A helical minibinder against an Actinomycetota cyclase domain

A phenylalanine on one of the target's strands marks this site, with methionines and a leucine close by and charged side chains around them. The target is an adenylate/guanylate cyclase domain-containing protein from Actinomycetota, possibly one domain of it, and the binder has 89 residues. All structures and changes in binding described here were computed, not measured.

Target sequence: MTLGGLQVWHALRERTGRTGVGAEVTIVFTDIVGFSDWAMRVGDEESLLLLRRVAATTEPEVLEHRGTIVKRLGDGLMAAFPSPQLALDAVAACLDGVAGVEVAGWRPRLRVGVHTGRPRRIGGDYLGMDVNIAARLAEKAGAGEILVSEVTRAGLDPARVATRPKRGFRWGGVKGVPEEIAVHVATPR

Starting binder sequence: MRSKELEEFLEEELESLEYFLKEDGKEWSEENRKIAFKLFEELRDGFYSKQSPEDLLELARKLIIFFERIGGKALLFMAESILEILKYF

Predicted starting complex, target first:
């Protein structure tokens, strides 16, 4: 049996004795599908207006669910939450709010990646593999899709969030470990 | 200052970046793959050979510029994370 990328990363940390000493947090990345192409067509004024309207919808929901806005990444957002369920509640509210946004005849769609771990902190930022996993999940999510790691899924209330394995998703085609690199599509109920 | 803790942070980010670079590189042209690995290896080798923080920052910026051109938000984020750690060196 071969290990996947997440499994390899955990094995390396165990073997080296280098473990994260931070609190357990749930990291959320979002971005706007197709934003760069749209922004080039409409120009800076409309682009900034869209970003402001999206932020006005999403950032209050992060704060309302006890999240912290870690950084803003152009069309993307990185947030940290005390638990998987608080993160998913916030993300659901963000998606609902963004569904009401329209600028210059365009309706943005978010894609979302969620991972839970113990990342190290530096200068008010979160860094390390646990953060990088969340970023990769967001990058691989479809429009309106929430991808969660298995660690995150395990912390969700199944009565409040439906999950299913992401079909066809693999961490670099690890031989002999299909579906064992478990990434799930989360659907708030 | 180049503390042991900061060096461990940077080493962990380099290991993470190397993993994802190898996976994403499978989808790139041979030319882009060679450029990406050359830039990454210069940064990694510079770190282990104890090059100055200024030299390491320049190598990280070259990698960031490359990832901005070929796309891939996660790889770009990881390279920017390395740059951020280096600012504390």
């Amino acid at each position: 049996m071969t290990l996947g990328g997440l499994q390899v990363w955990h094995a390396l940390r165990e073997r080296t004795g280098r473990t994260g000493v931070g609190a357990e947090v749930t990291i959320v990345f979002t971005d706007i599908v197709g934003f760069s192409d749209w922004a080039m067509r409409v120009g800076d004024e409309e682009s900034l207006l869209l970003l402001r309207r999206v932020a006005a919808t999403t950032e209050p929901e992060v704060l309302e669910h006890r999240g912290t806005i870690v950084k803003r990444l152009g069309d993307g957002l990185m947030a940290a939450f005390p638990s998987p369920q608080l993160a998913l509640d916030a993300v659901a509210a963000c998606l609902d709010g963004v569904a009401g946004v329209e600028v210059a005849g365009w309706r943005p769609r978010l894609r979302v990646g969620v991972h839970t771990g113990r990342p190290r902190r530096i200068g008010g930022d979160y860094l390390g593999m646990d953060v990088n996993i969340a970023a990769r999940l967001a990058e691989k999510a479809g429009a309106g899709e929430i991808l969660v790691s298995e660690v995150t899924r395990a912390g969700l209330d199944p009565a409040r969030v439906a999950t299913r394995p992401k079909r066809g998703f693999r961490w670099g085609g690890v031989k002999g470990v299909p579906e064992e690199i478990a990434v799930h599509v989360a659907t708030p109920r | 200052m180049r503390s042991k803790e900061l060096e461990e942070f940077l080493e962990e980010e380099l290991e993470s970046l190397e993993y994802f670079l190898k996976e994403d590189g499978k989808e790139w042209s041979e030319e882009n793959r060679k450029i990406a690995f050359k830039l990454f290896e210069e940064l990694r080798d510079g770190f282990y050979s104890k090059q100055s923080p200024e030299d390491l920052l320049e190598l990280a910026r070259k990698l960031i510029i490359f990832f901005e051109r070929i796309g891939g938000k996660a790889l770009l984020f990881m390279a920017e994370s390395i740059l951020e750690i280096l600012k504390y060196f």

The starting binder used helices 1 and 4. On helix 1, F9 lay against target R120 and I122, E13 and S16 hydrogen-bonded to target N132, and F20 covered target M129, R136 and W171. On helix 4, F77 met that phenylalanine, target F29, while K73 paired with target D31 and D75. Each mutant was made from and compared with the template, meaning the best design so far, initially the starting binder.

1. F9W with F77D was predicted to be neutral, and the template stayed. On helix 1, W9 added target L127 to its neighbours. On helix 4, D77 gave up target M78 and V131 but still touched F29 and formed a salt bridge with K71, although it sat near the like-charged D125. The binder shifted, losing the hydrogen bonds from E13 and S16 while reaching target V174 and K175. Gains and losses may have cancelled.

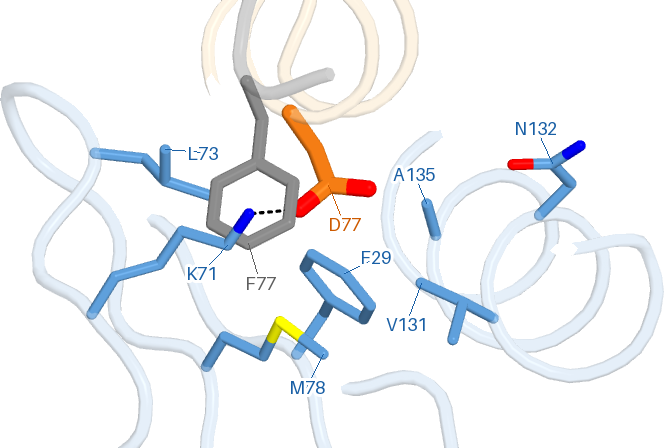
F77D beside target F29, K71, M78 and V131, with the old side chain in gray, the new one in orange and target residues in blue. Only one of the repeated predictions is pictured each time, with dashes for its possible hydrogen bonds; the discussion ignores those that don't recur across predictions.

2. E13K, Y19F and E23K, all on helix 1, ranked far lower. The mutant could not be placed reliably on the target. Binder E13 had hydrogen-bonded to target N132 and the G128 backbone, whereas Y19 only grazed target W171 and E23 had no lasting partner. Turning two acids into lysines may have been unsuitable near so many target arginines, but no single mutation could be blamed.

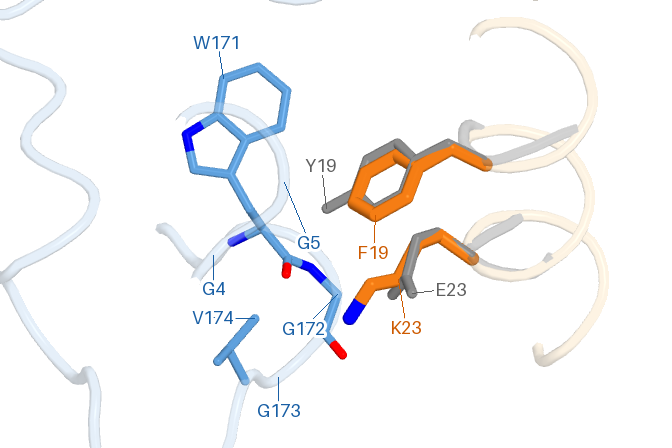
Y19F and E23K, overlaid on the template's pose, near target W171, G172, G173 and V174.

3. With E8Y, E11W and F77I, predicted affinity was much lower. Neither new aromatic residue on helix 1 found a steady partner. I77 kept target F29 and reached L73 and A135, but lost K71, M78 and V131. A short, branched side chain may have filled this pocket less well than a ring. The binder also moved, separating its F20 from target W171.

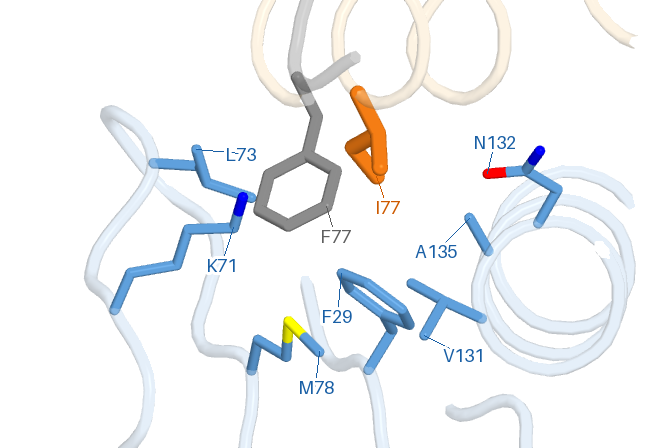
F77I among target F29, K71, L73, M78 and A135.

4. E13V and Y88W made the modelled interaction much weaker. Valine could not reproduce the glutamate's hydrogen bonds and made no stable contact. W88, on helix 4, kept target I122 and added G4 and V8, but in the altered pose binder F20 left target M129 and W171, and binder A74 left R136. The new contacts at the edge apparently did not repay the losses nearer the centre.

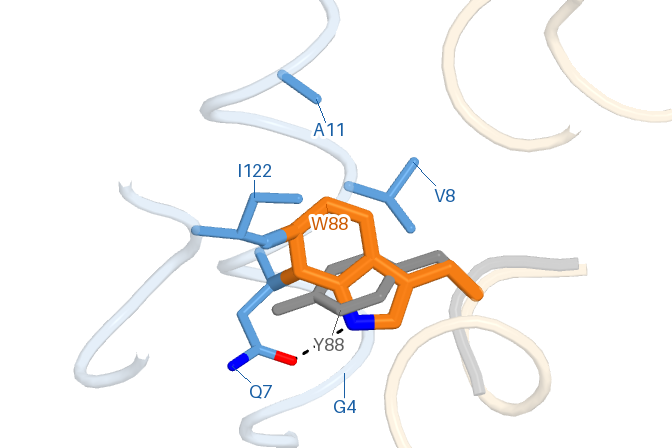
Y88W near target G4, V8 and I122, with the old binder overlaid on the new pose.

5. The mutant carrying E11P and E23N ranked lower. Neither glutamate had held the target, and only N23 gained a contact, with the loop residue G173. Proline lacks the backbone NH that a helix needs, so it may have disturbed helix 1. Consistent with that, the pose changed and binder E13 and S16 both lost their hydrogen bonds to target N132.

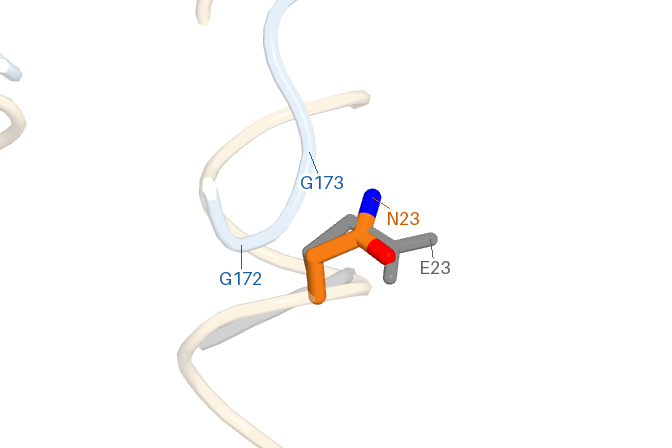
E23N beside target G172 and G173, with the old binder overlaid on the new pose.

6. F20H plus I85V was predicted to be strongly deleterious. H20 hydrogen-bonded to target R136 and touched G173 and V174, but abandoned M129 and W171 as the binder shifted. On helix 4, the shorter V85 scarcely reached target L127, which isoleucine had rested against. Both mutations reduced nonpolar contact with these residues, a plausible cost that the new hydrogen bond did not cover.

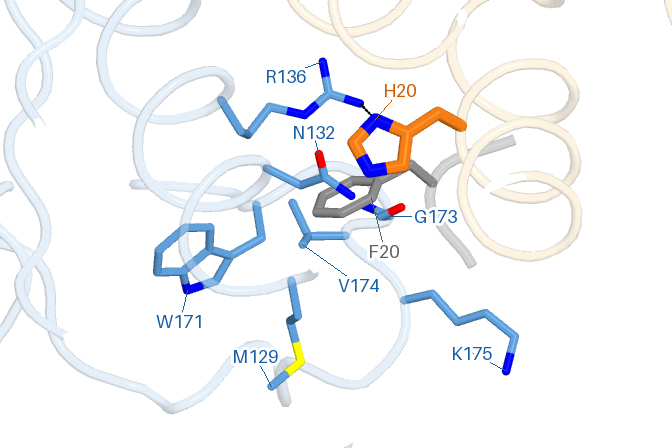
F20H among target M129, R136, W171, G173 and V174.

7. Combining F9Y, F20Y and K73N lowered predicted affinity. Y9 added target L127. Y20 hydrogen-bonded to the target's N132 backbone but, like histidine, left M129 and W171. On helix 4, N73 made only a hydrogen bond to target D75, replacing the lysine's salt bridges to D31 and D75 and its backbone bond to E139. The pose shifted too, so the cost could have come from several places.

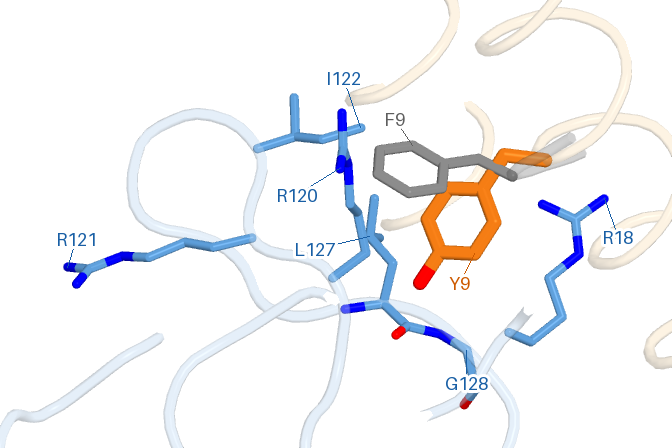
F9Y beside target R120, I122, L127 and G128.

8. E15W with F77R ranked far below the template. Position 15 on helix 1 had been free of the target, and tryptophan there reached target M1, G5 and V8 in a shifted pose. R77 touched target F29 and A135 but lost K71, M78 and V131. It found no salt bridge, so it may have brought a charge into a largely nonpolar pocket without compensation.

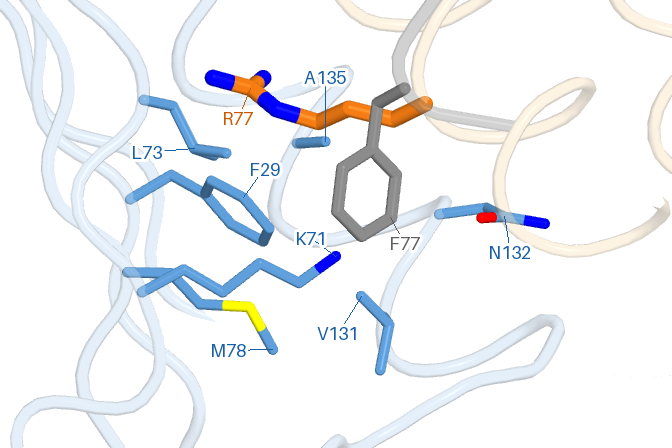
F77R among target F29, K71, M78, V131 and A135.

9. The modelled interaction became far weaker with E5D, E11N and E13Y on helix 1. D5 lost the glutamate's faint contact with target R120, and N11 stayed clear of the target. Y13 kept a hydrogen bond to the target's G128 backbone and leaned on L127, but lost N132. Its bulk may have displaced the binder, whose F20 and A74 came away from target M129 and R136, respectively.

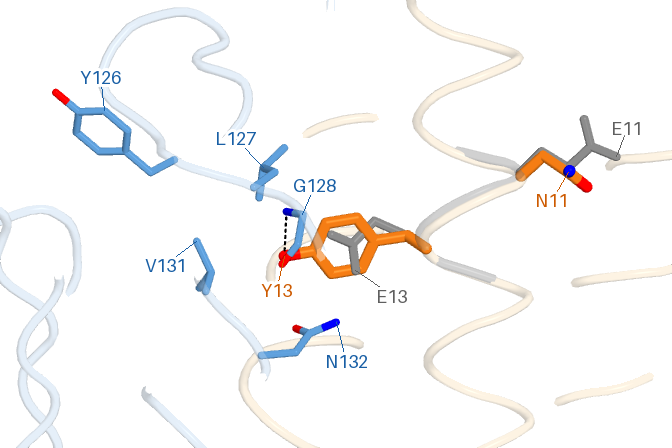
E13Y and E11N with target L127, G128 and N132, with the old binder overlaid on the new pose.

10. F9Y and E12Y together gave much lower predicted affinity. No dependable pose emerged, so the new contacts were unknown. Binder E12 had formed a salt bridge with target R120, which tyrosine cannot do. That loss was a possible cause, although F9Y had also been part of the lower-ranking mutant 7.

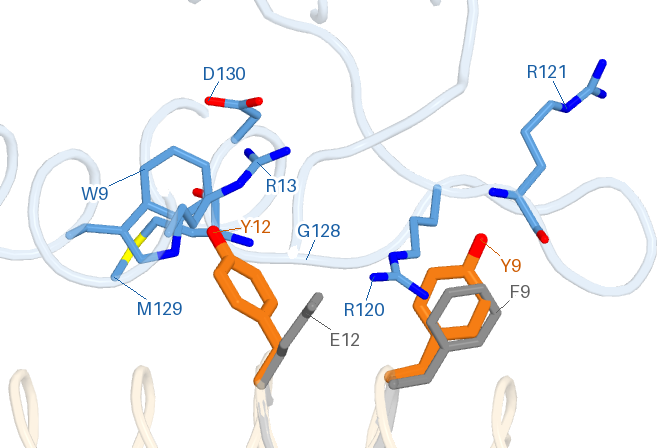
F9Y and E12Y, overlaid on the template's pose, near target R120, G128 and M129.

11. F77K with Y88F left the ranking about unchanged, and the template was kept. The lysine's aliphatic stem preserved contact with target F29, M78 and V131, while its amine, though near K71, paired with D125 and the Y126 backbone. Like D77 and unlike R77, it had found an opposite charge, which may explain why it was tolerated. F88 added target G5 and V8, but the shifted binder lost its F9 contact with target I122 and its S16 hydrogen bond to N132.

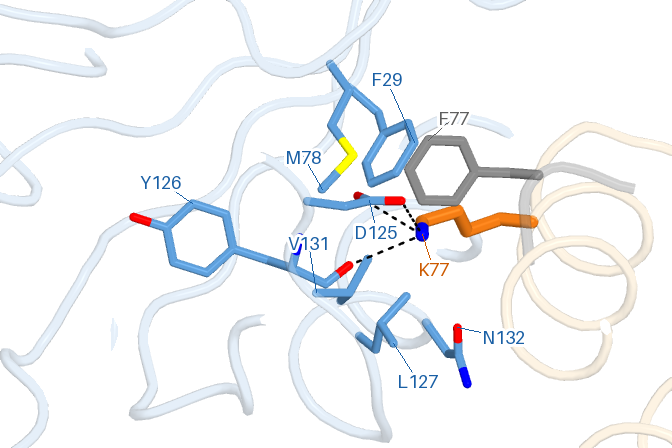
F77K among target F29, M78, D125, Y126 and V131.

12. E13Q with F77W ranked higher and became the template. W77 kept target F29, K71 and M78 and, in place of V131, spread across R72, L73, G76, L77 and A135. The larger ring probably filled the pocket more completely, although it was not tested alone. Q13 rested on target G128 without the glutamate's hydrogen bonds, and binder K73 lost its salt bridge to target D31, so those bonds were dispensable here. Binder A74 and L76 gained contacts with target E139 and L73, respectively.

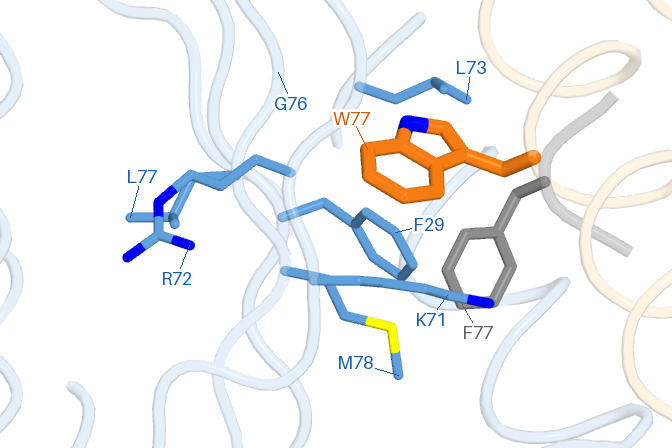
F77W among target F29, K71, R72, L73, G76, L77 and M78.

13. E5D and Y88H raised predicted affinity and were carried forward. In the new template, binder E5 had lain against target W9 and paired with R13, whereas the shorter D5 paired with R120. H88 kept target I122 and let go of G5, and binder I85 lost target L127. The contacts did not clearly explain the gain. E5D had also appeared in mutant 9, suggesting that its companions or the background accounted for that earlier drop.

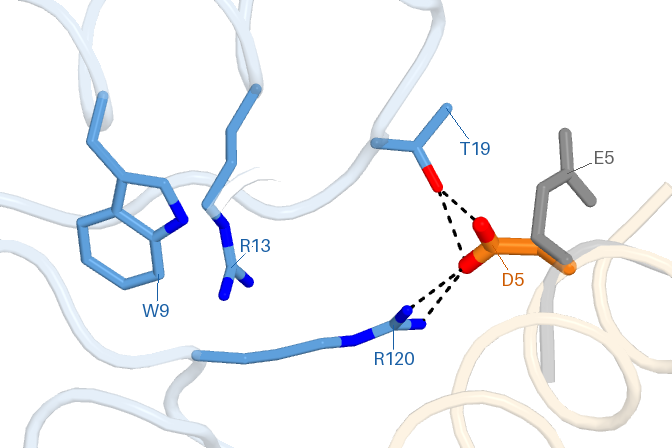
E5D near target W9, R13 and R120.

14. Y19G, E80N and E84I strengthened the modelled interaction, giving a new template. On helix 4, E84 had sat against target D125, acid beside acid. Isoleucine removed that likely repulsion, kept contact with D125 and L127, and reached K71. N80 stayed against target L73 and gained a hydrogen bond to K71. G19 surrendered the tyrosine's hold on the target's R170–V174 loop almost entirely, and binder F20 moved from W171 to V174. The helix 4 changes offered the likelier explanation, though none was isolated.

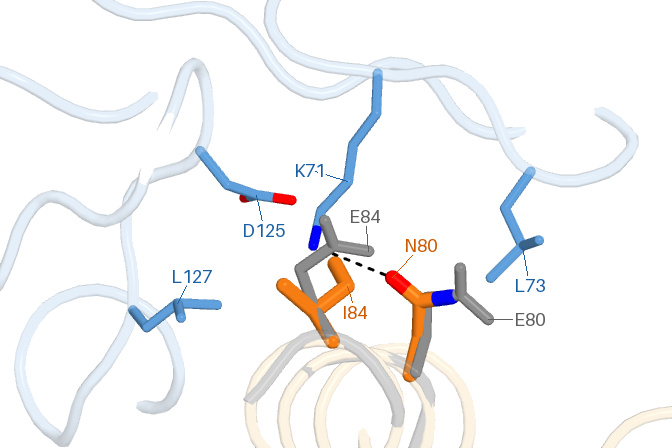
E84I and E80N beside target K71, L73, D125 and L127.

15. L6M with E8R had no clear effect on predicted affinity and was not adopted. On helix 1, M6 settled against target I122, which leucine had only brushed. R8 lost the glutamate's faint contacts with target R15, T16 and R18. Both positions appeared to be peripheral.

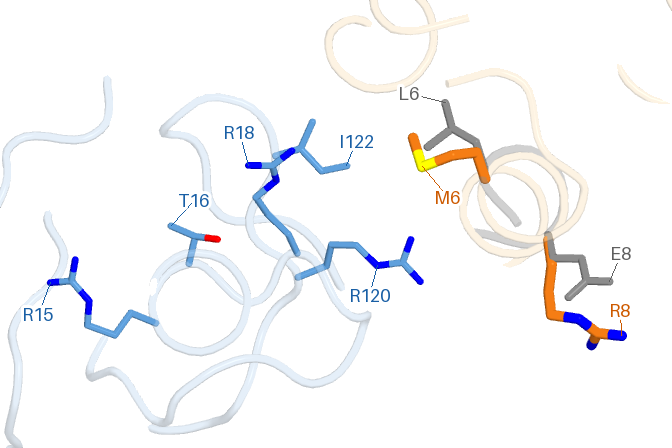
E8R and L6M near target R15, T16, R18 and I122.

16. E12L, S16E and A74S were together predicted to be neutral, so the template stood. Binder E12 no longer paired with target R120, and leucine merely grazed R18 as it had. E16 preserved the hydrogen bond to target N132 and touched M129. On helix 4, S74 kept the alanine's contacts and added hydrogen bonds to target R136 and E139. Such bonds may gain little when they replace bonds to water.

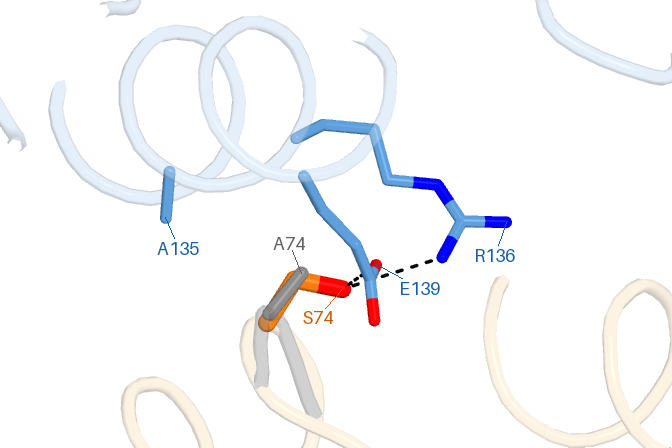
A74S beside target A135, R136 and E139.

17. D5L, S16V and K73E ranked far lower. L5 touched target R15 but forfeited salt bridges to R18 and R120. V16 met target M129 but could not hydrogen-bond to N132. E73 kept its backbone bond to target E139, yet replaced the salt bridge to D75 with a negative charge near both D31 and D75. Each mutation removed a polar pairing, and the charge reversal probably added repulsion.

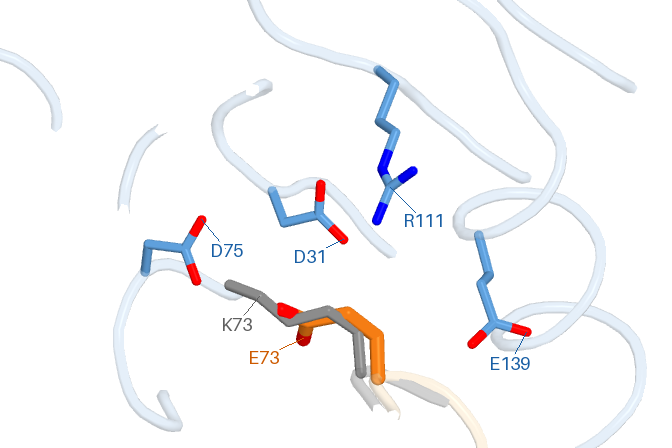
K73E near target D31, D75, R111 and E139.

The best design was mutant 14, which carried E5D, E13Q, Y19G, F77W, E80N, E84I and Y88H. It ranked far above the starting binder, and its interface was predicted with confidence.

Final binder sequence: MRSKDLEEFLEEQLESLEGFLKEDGKEWSEENRKIAFKLFEELRDGFYSKQSPEDLLELARKLIIFFERIGGKALLWMANSILIILKHF

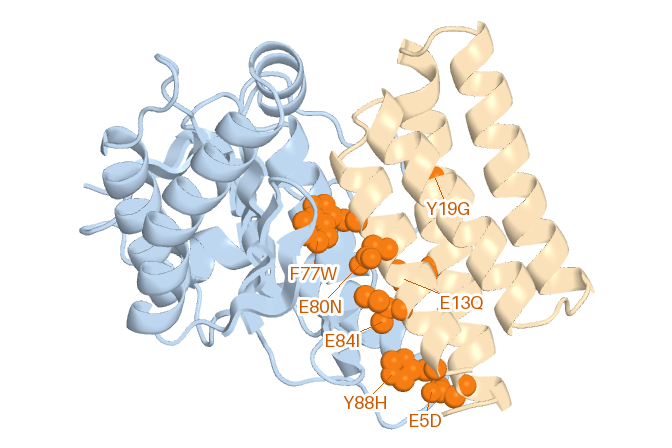
The final complex, with the target in pale blue, the binder in pale orange and side chains that differ from the start as orange spheres.

The predictions favor a large aromatic residue, preferably tryptophan, at binder position 77, in the pocket formed by target F29, K71, L73 and M78. Around it they favor uncharged residues on helix 4: asparagine at 80 for target K71, isoleucine at 84 by D125 and L127, and histidine at 88 on I122. Position 73 suited a lysine facing target D75, and 74 a small side chain against A135, R136 and E139.

On helix 1, the favored design had aspartate at 5 for target R18 and R120, phenylalanine at 9 across I122 and L127, glutamine at 13 on G128, and a hydrogen-bonding side chain at 16 for N132. Phenylalanine at 20 and aspartate at 24 both engaged target R136.

The predictions argue against an acid facing the target's aspartates, proline within helix 1, polar rings at 20, isoleucine or arginine at 77, and lysine, valine or tyrosine at 13. Every mutation was tested in combination, so these preferences remain inferences.